A glutamate on a helix gave this site its most distinctive feature, a negative charge beside a stretch of loop and strand with backbone groups available for hydrogen bonding. The target was a 3'-5' exonuclease domain-containing protein from Lolium, possibly just one domain of it, and the binder was a nanobody (VHH). All structures and effects on binding described here were computed, and none was measured in an experiment.

Target sequence: MEHLARNPAPLTQVYHLMAEGMSFKVMVALRARRVEKWIKCVKRDYLENAPIKCVGLDCEFTNPREGDQRAAILQLSAVSENLVFQICRADEVPQALKEFLQDGSIRFCGAAIGKDVEKLSPYDIHITSAYDLQ

Starting nanobody: EVQLVESGGGLVQAGGSLRLSCAASGSISRIRVSRWYRQAPGKQRELVASILSDGSTYYVDSVKGRFTISRDNAENTLYLQMNSLKPEDTAVYYCWDLIKTDGIRHYWGQGTQVTVSS

Co-folded model of the target and the binder:
Amino acid sequence: MEHLARNPAPLTQVYHLMAEGMSFKVMVALRARRVEKWIKCVKRDYLENAPIKCVGLDCEFTNPREGDQRAAILQLSAVSENLVFQICRADEVPQALKEFLQDGSIRFCGAAIGKDVEKLSPYDIHITSAYDLQ
Amino acid sequence: EVQLVESGGGLVQAGGSLRLSCAASGSISRIRVSRWYRQAPGKQRELVASILSDGSTYYVDSVKGRFTISRDNAENTLYLQMNSLKPEDTAVYYCWDLIKTDGIRHYWGQGTQVTVSS
């Protein structure tokens, strides 16, 4: 059973999803400032005091027929907090995101993460600590 | 276990050139991304250059036009050609590889010192 609720705040799409009795919060962001806020909250609430800092990472990619392929959507997950950043349509890629992904103390985990690392490079994003779950 | 070993560092006069090498050893099946980082005294480690499996390269602005990253896939060796060296390039240089072995993992080298005298 899935329930979707949208907050009425301008320029913000936040969804509350339920799957198998677990609640997840999803922020869908087009604006860099929303990404910055998500990162700040996740670092404060989940990563700062964690003995092992882990963040899930996944990408969707642009159509290769329309030019050099790159990430179209970047997804980040920390516990029940999820970001869906429409990076190819964003106003800008915030420096805080680049620094977050380059932070070697944070383990970024995903399936087939090698392609995600490669296809984020066009945004000047260079993930330092990448771990494949496959 | 994969090991990365840098070589080619040393002392050089400003305006000079050095070529750094990074040899990968151990059970290696495929390198996906290779990079050079550097750390100057009292500063954080910074990205210098990156090369992808398709040959695409990326550089920090301060080294564009002076440094060239390249890789010899047959020898699993990463290079950094450093020309027109400046005292500001003085740092320990580290190689970094993202490699598929049993899974995809990143690896660091131990570093090689580059010192540029004025």

Numbering ran sequentially along each chain, not by an antibody scheme. In the starting model, that glutamate, target Glu118, formed a salt bridge with binder Arg32 in CDR1. CDR2 lay against target Ser121, Pro122 and His126, while CDR3 ran along target Thr128 to Asp132.

## Variant 1: position 58

In the binder's CDR2, the mutation of tyrosine 58 to histidine replaced a ring that rested against target Ser121, Pro122 and His126. Predicted affinity fell sharply, and the complex could not be modelled with confidence. The smaller, more polar imidazole probably could not cover the same surface.

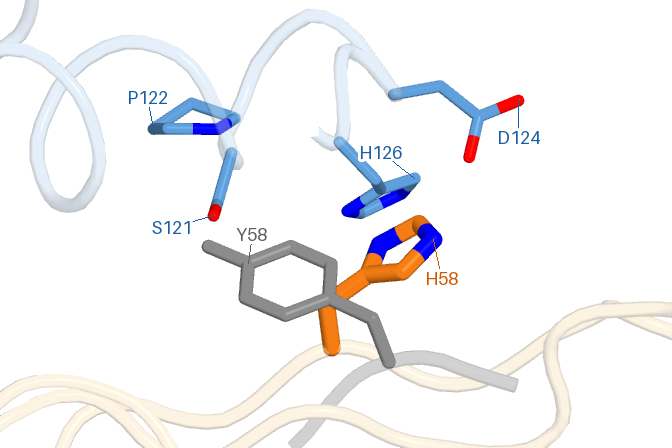
Tyrosine 58 to histidine near target Ser121, Pro122 and His126, with the old side chain gray, the new one orange and target residues blue. These views use one predicted model apiece and draw its polar contacts as dashes; the text counts only contacts that most of the models share.

## Variant 2: positions 52, 53 and 58

Three CDR2 mutations came together: leucine 52 to serine, serine 53 to asparagine and tyrosine 58 to proline. Leu52 and Tyr58 had shared target Ser121, and Ser53 had grazed Glu118. The combination was expected to hurt binding badly and gave no reliable pose. Two large side chains were lost, and proline may also have distorted the backbone.

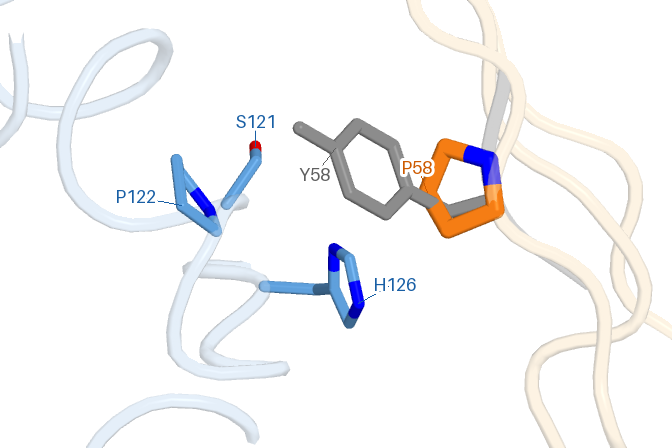
Tyrosine 58 to proline beside target Ser121, Pro122 and His126.

## Variant 3: positions 33, 100 and 106

This variant changed valine 33 to aspartate in CDR1, and lysine 100 to serine and histidine 106 to tyrosine in CDR3. Val33 had brushed target Val117 and Glu118, while Lys100 had no lasting partner. His106 had lain against target Ser129 and Tyr131 and hydrogen-bonded to the Ala130 backbone. Predicted affinity dropped steeply, leaving the binder's placement uncertain. Repulsion between the new aspartate and Glu118 was one possible cause.

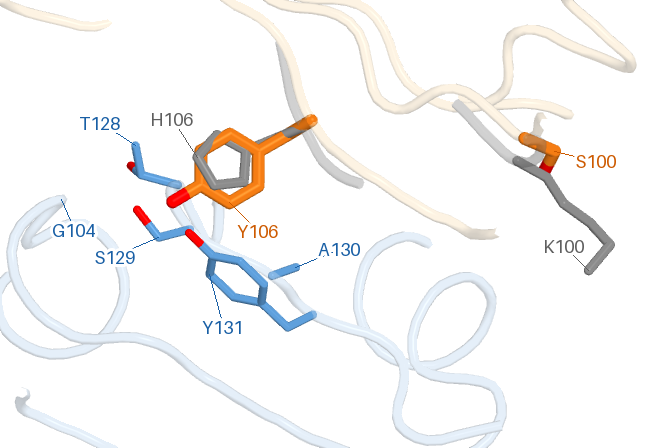
Histidine 106 to tyrosine and lysine 100 to serine, with target Thr128 to Tyr131.

## Variant 4: positions 98, 104 and 105

CDR3 took the mutations leucine 98 to tyrosine, isoleucine 104 to phenylalanine and arginine 105 to lysine. Leu98 had contacted target Val117, Ile104 had met Gly114 and Asp132, and Arg105 had just reached Ala130. A large fall in predicted affinity followed, with no dependable model of the complex. Two aromatic rings may have been too bulky so near the target helix.

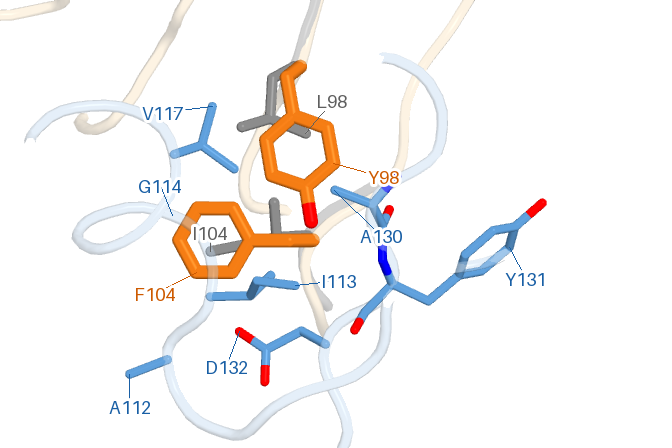
Leucine 98 to tyrosine and isoleucine 104 to phenylalanine near target Gly114, Val117 and Asp132.

## Variant 5: positions 96, 98 and 106

Also in CDR3, this variant combined tryptophan 96 to phenylalanine, leucine 98 to arginine and histidine 106 to phenylalanine. Trp96 had pressed against target Thr128 and hydrogen-bonded to its backbone, with Leu98 on Val117 and His106 along the strand. These changes were expected to hurt greatly, and no convincing pose emerged. Phenylalanine lacks tryptophan's hydrogen-bond donor, and arginine brings charge to a nonpolar contact, so either could have contributed.

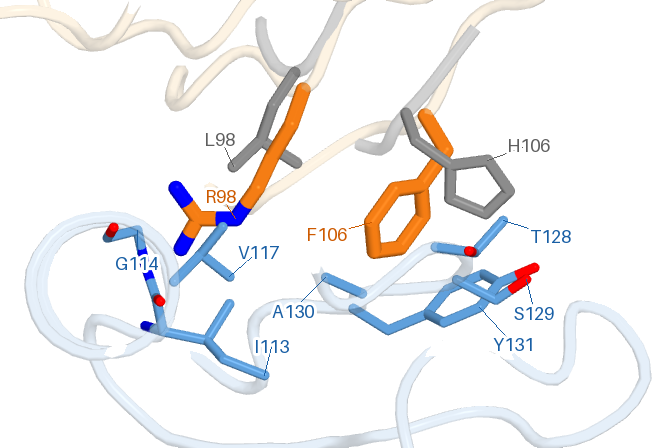
Histidine 106 to phenylalanine and leucine 98 to arginine near target Val117, Ser129 and Tyr131.

## Variant 6: position 103

The single mutation of glycine 103 to threonine altered a CDR3 residue with no persistent target contact. Predicted affinity rose strongly, making this the best design so far. Thr103 only skimmed target Asp132 and Gln134, too little to explain the gain. The branched side chain may have restricted the loop's flexibility in a way that suited this sequence.

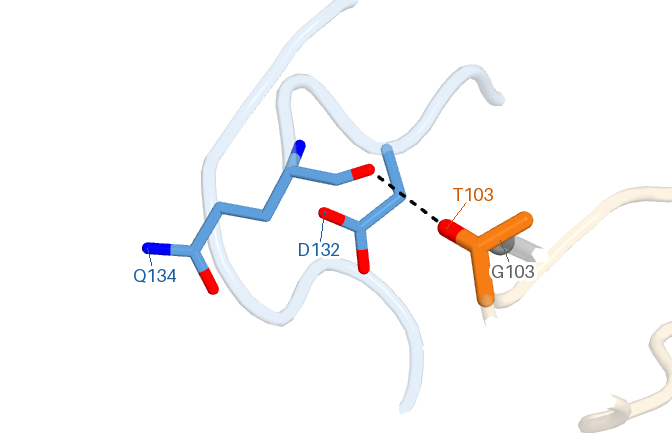
Glycine 103 to threonine beside target Asp132 and Gln134.

## Variant 7: position 32

With Thr103 carried forward, the next mutation was arginine 32 to leucine. The arginine had lain against target Gly114 and Glu118 and formed the salt bridge. Predicted affinity fell far below that of the best design so far, and the pose became unreliable. Leucine can neither pair with nor hydrogen-bond to a carboxylate, which probably accounted for the loss.

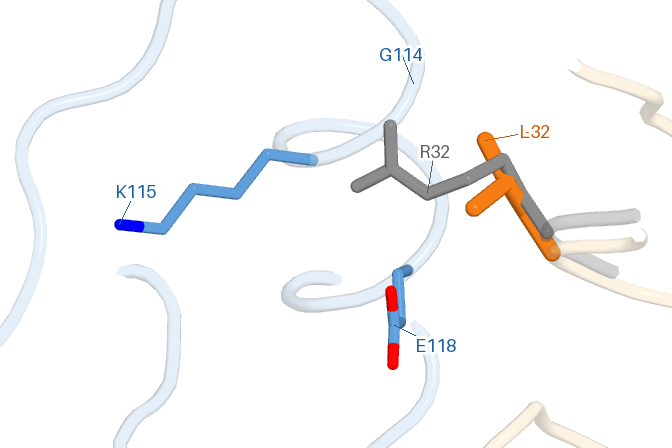
Arginine 32 to leucine near target Gly114, Lys115 and Glu118.

## Variant 8: positions 32, 35 and 52

Arginine 32 to leucine was next joined by arginine 35 to serine and leucine 52 to histidine. Arg32 had paired with target Glu118, and Leu52 had touched Ser121. Arg35, in CDR1, had leaned on target His126 and hydrogen-bonded to the Ile127 backbone. The set was expected to hurt severely and could not be placed confidently. Beyond the missing salt bridge, serine was probably too short to reach Ile127.

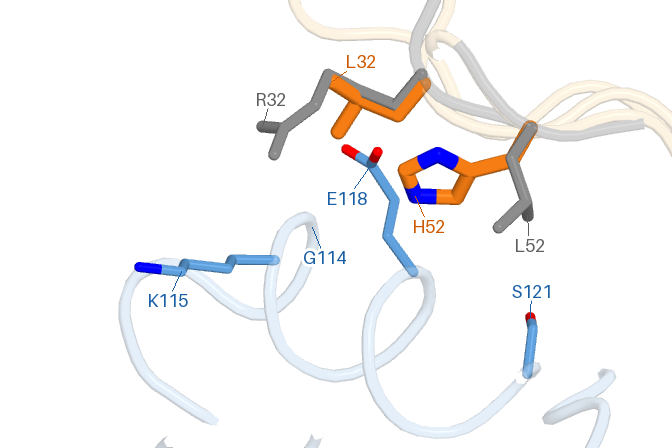
Leucine 52 to histidine and arginine 32 to leucine near target Gly114, Glu118 and Ser121.

## Variant 9: positions 30, 53 and 106

Each CDR received one mutation: arginine 30 to lysine, serine 53 to aspartate and histidine 106 to glycine. Arg30 had no regular partner, Ser53 now hydrogen-bonded to target Glu118, and His106 lay along Ser129 to Tyr131. Predicted affinity fell a long way, with no trustworthy pose. Aspartate may have repelled Glu118, and glycine may have loosened CDR3.

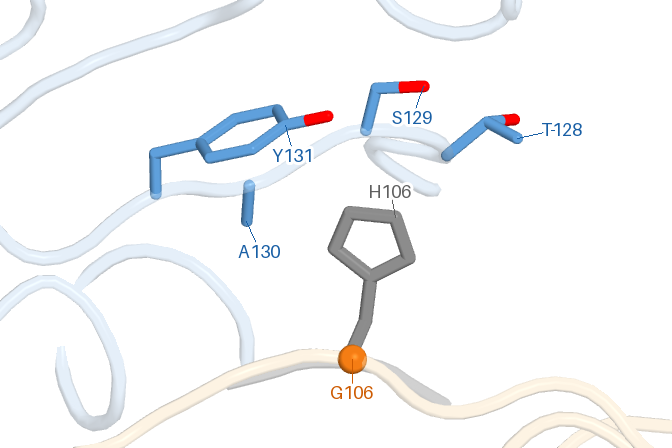
Histidine 106 to glycine beside target Thr128 to Tyr131.

## Variant 10: positions 33, 104 and 106

The mutations here were valine 33 to threonine, isoleucine 104 to serine and histidine 106 to leucine. Val33 had rested on target Glu118, Ile104 on Gly114, and His106 on the strand around Ala130. Together they were expected to help, and all three joined Thr103 in the best design so far.

Thr33 hydrogen-bonded to target Glu118, while Ser104 met Asp132 and made a backbone hydrogen bond to it. Leu106 touched the strand only lightly. Elsewhere, binder Ser53 gained a backbone hydrogen bond to Glu118, Thr103 settled against Asp132 and Gln134, and Arg32 lost its packing against Glu118. The new bonds to the two acidic residues plausibly outweighed the lost histidine contacts, though no mutation was tested alone.

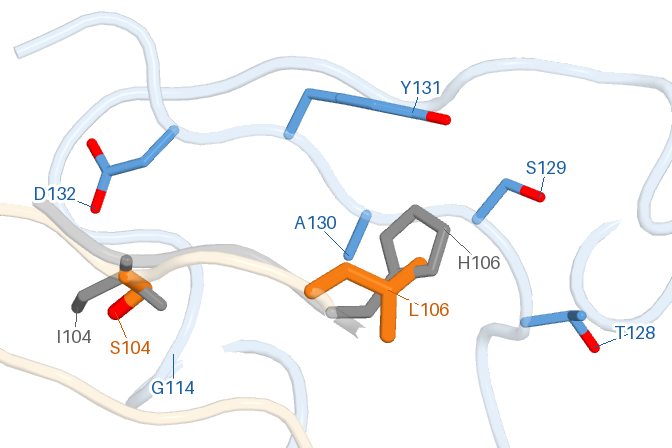
Histidine 106 to leucine and isoleucine 104 to serine near target Gly114, Ser129, Ala130 and Asp132.

## Variant 11: positions 32, 58 and 104

This variant changed arginine 32 to serine, tyrosine 58 to histidine and serine 104 to arginine. Arg32 by now only grazed target Glu118, Tyr58 still covered Ser121, Pro122 and His126, and Ser104 bonded to Asp132. Predicted affinity fell heavily.

Ser32 brushed target Gly114 and Glu118. His58 contacted and hydrogen-bonded to His126 but gave up Ser121 and Pro122, and Arg104 touched Asp132 without the backbone bond. Binder Tyr37 lost a hydrogen bond to target Thr128, and Thr103 lost its packing. These losses apparently outweighed the gains, which included a backbone bond from Thr33 to Glu118.

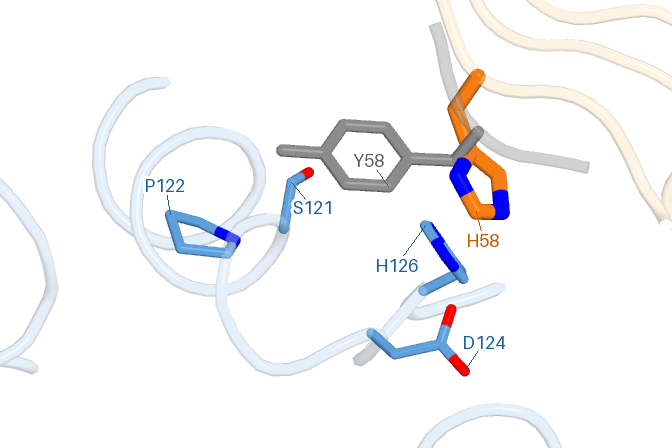
Tyrosine 58 to histidine with target Ser121, Pro122, Asp124 and His126.

## Variant 12: position 58

Tyrosine 58 to aspartate was tried alone, at the contact with target Ser121, Pro122 and His126. It was expected to hurt substantially, and the binding geometry was left unresolved. Losing the broad ring was the likely cause, perhaps made worse by placing negative charge near target Asp124.

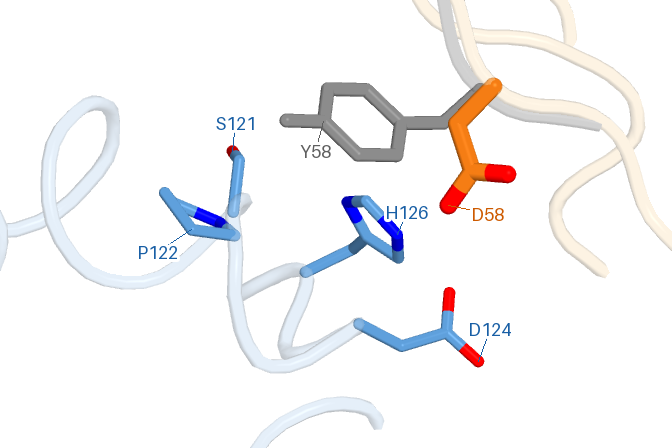
Tyrosine 58 to aspartate near target Ser121, Pro122, Asp124 and His126.

## Variant 13: positions 52, 100 and 103

Leucine 52 to isoleucine came with lysine 100 to glycine and the reversion of threonine 103 to glycine. Leu52 had contacted target Glu118 and Ser121, Lys100 had touched nothing consistently, and Thr103 had lain on Asp132 and Gln134. Predicted affinity rose, and this variant became the best design so far.

Ile52 kept the same partners, Gly100 found none, and Gly103 made only glancing contact. Binder Thr33 also lost its hydrogen bond to Glu118, so the contacts did not explain the gain. Thr103 was evidently dispensable in this altered sequence.

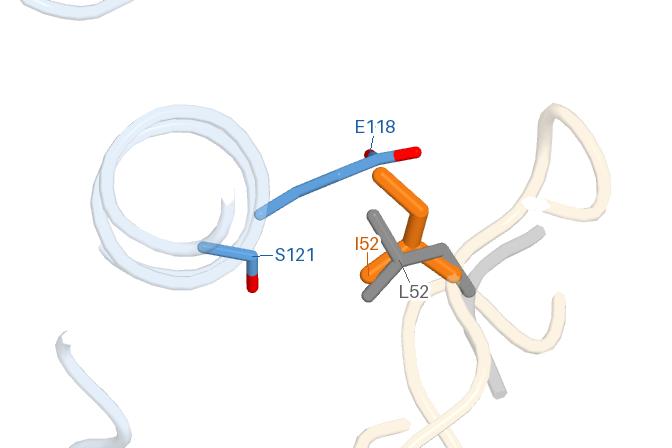
Leucine 52 to isoleucine beside target Glu118 and Ser121.

## Variant 14: positions 102, 103 and 104

Three CDR3 neighbours changed: aspartate 102 to threonine, glycine 103 to aspartate and serine 104 to arginine. The first two had skimmed target Asp132 and Gln134, with Asp102 also near Ala112, and Ser104 had made its backbone bond to Asp132. The result was a steep fall in predicted affinity and no credible pose. The new aspartate may have repelled Asp132, or arginine may have disturbed the backbone bond.

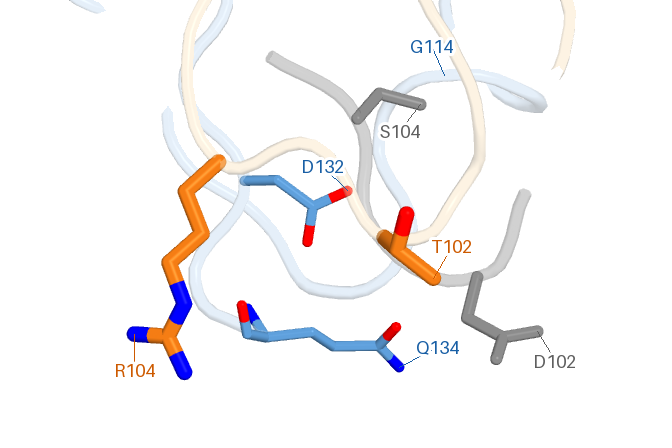
Serine 104 to arginine and aspartate 102 to threonine near target Gly114, Asp132 and Gln134.

## Variant 15: positions 35, 52 and 58

This variant combined arginine 35 to alanine, isoleucine 52 to valine and tyrosine 58 to arginine. Arg35 had held target His126 and Ile127, Ile52 had met Glu118 and Ser121, and Tyr58 had spanned Ser121, Pro122 and His126. Modelled binding was far weaker, with no secure placement. Replacing two of the side chains around His126 at once probably undermined that part of the interface.

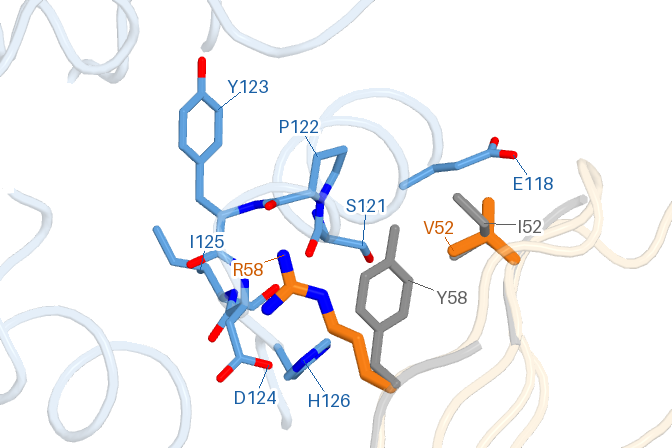
Tyrosine 58 to arginine and isoleucine 52 to valine near target Glu118, Ser121, Pro122 and His126.

## Variant 16: positions 32, 52 and 98

Arginine 32 to glutamine, isoleucine 52 to valine and leucine 98 to valine all faced the target helix. Arg32 had engaged target Gly114 and regained its salt bridge to Glu118, Ile52 had covered Glu118 and Ser121, and Leu98 had touched Gly114 and Val117. Predicted affinity dropped sharply, and the modelled arrangement was uncertain. The lost charge and three shorter side chains may have left the helix poorly held.

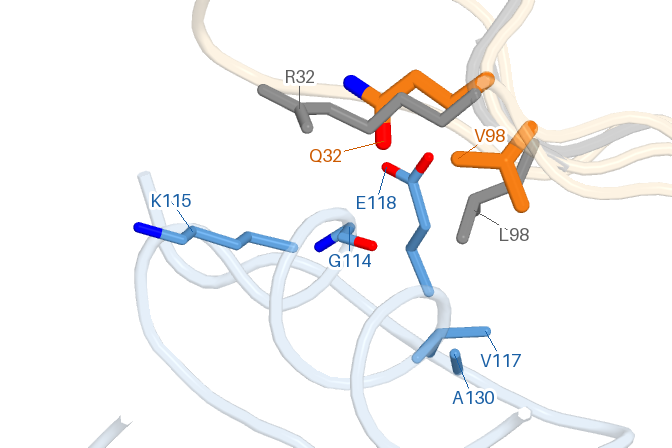
Arginine 32 to glutamine and leucine 98 to valine near target Gly114, Val117 and Glu118.

## Variant 17: positions 33, 96 and 106

The mutations were threonine 33 to isoleucine, tryptophan 96 to leucine and leucine 106 to valine. Thr33 had lightly touched target Val117 and Glu118, Leu106 had skimmed Thr128 to Ala130, and Trp96 had both covered and hydrogen-bonded to Thr128. The trio was expected to hurt a great deal and yielded no reliable complex. Losing the indole was a plausible cause, although it was not isolated.

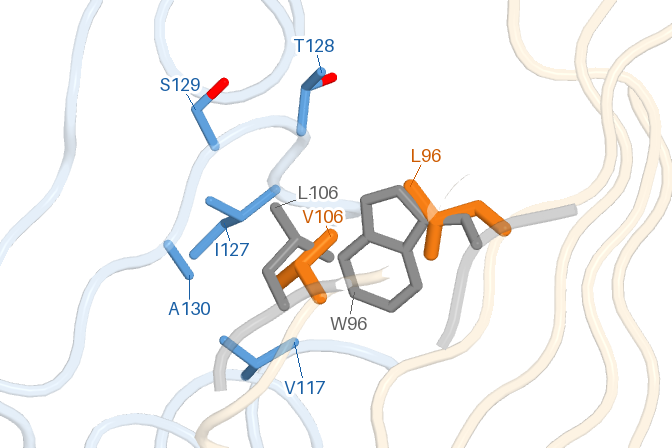
Leucine 106 to valine and tryptophan 96 to leucine near target Val117 and Ile127 to Ala130.

## The final design and the target's preferences

Variant 13 was the best design overall, with a confidently modelled interface and predicted affinity far above that of the starting nanobody. It retained five mutations: valine 33 to threonine, leucine 52 to isoleucine, lysine 100 to glycine, isoleucine 104 to serine and histidine 106 to leucine.

Final nanobody: EVQLVESGGGLVQAGGSLRLSCAASGSISRIRTSRWYRQAPGKQRELVASIISDGSTYYVDSVKGRFTISRDNAENTLYLQMNSLKPEDTAVYYCWDLIGTDGSRLYWGQGTQVTVSS

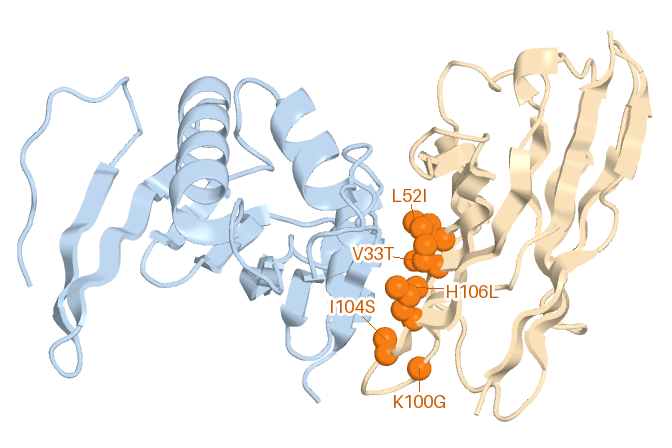
The final complex, with the target pale blue, the binder pale orange and side chains that differ from the start as orange spheres.

Along the target helix, the predictions favored positive charge and hydrogen-bond donors around Glu118, supplied by binder Arg32 and Ser53. Medium-sized aliphatic side chains flanked them, with Ile52 against target Ser121 and Leu98 against Gly114 and Val117. Around target His126, they favored tyrosine at binder position 58 and a long donor, Arg35, reaching the Ile127 backbone, supported by framework Leu47. Target Thr128 was held by binder Trp96 and framework Tyr37 and Trp108, the first two adding hydrogen bonds. Near target Asp132, the favored design had a small serine at position 104 that bonded through its backbone.

The clearest changes to avoid, each predicted to hurt on its own, were histidine or aspartate in place of binder Tyr58 and leucine in place of Arg32. With less certainty, because the mutations came in groups, the predictions also disfavored acidic residues facing Glu118, shorter side chains at positions 35 and 96, and aromatic rings or arginine at 98 and 104. The predicted gains came from variants that adjusted CDR3 between positions 100 and 106 and made at most conservative changes elsewhere.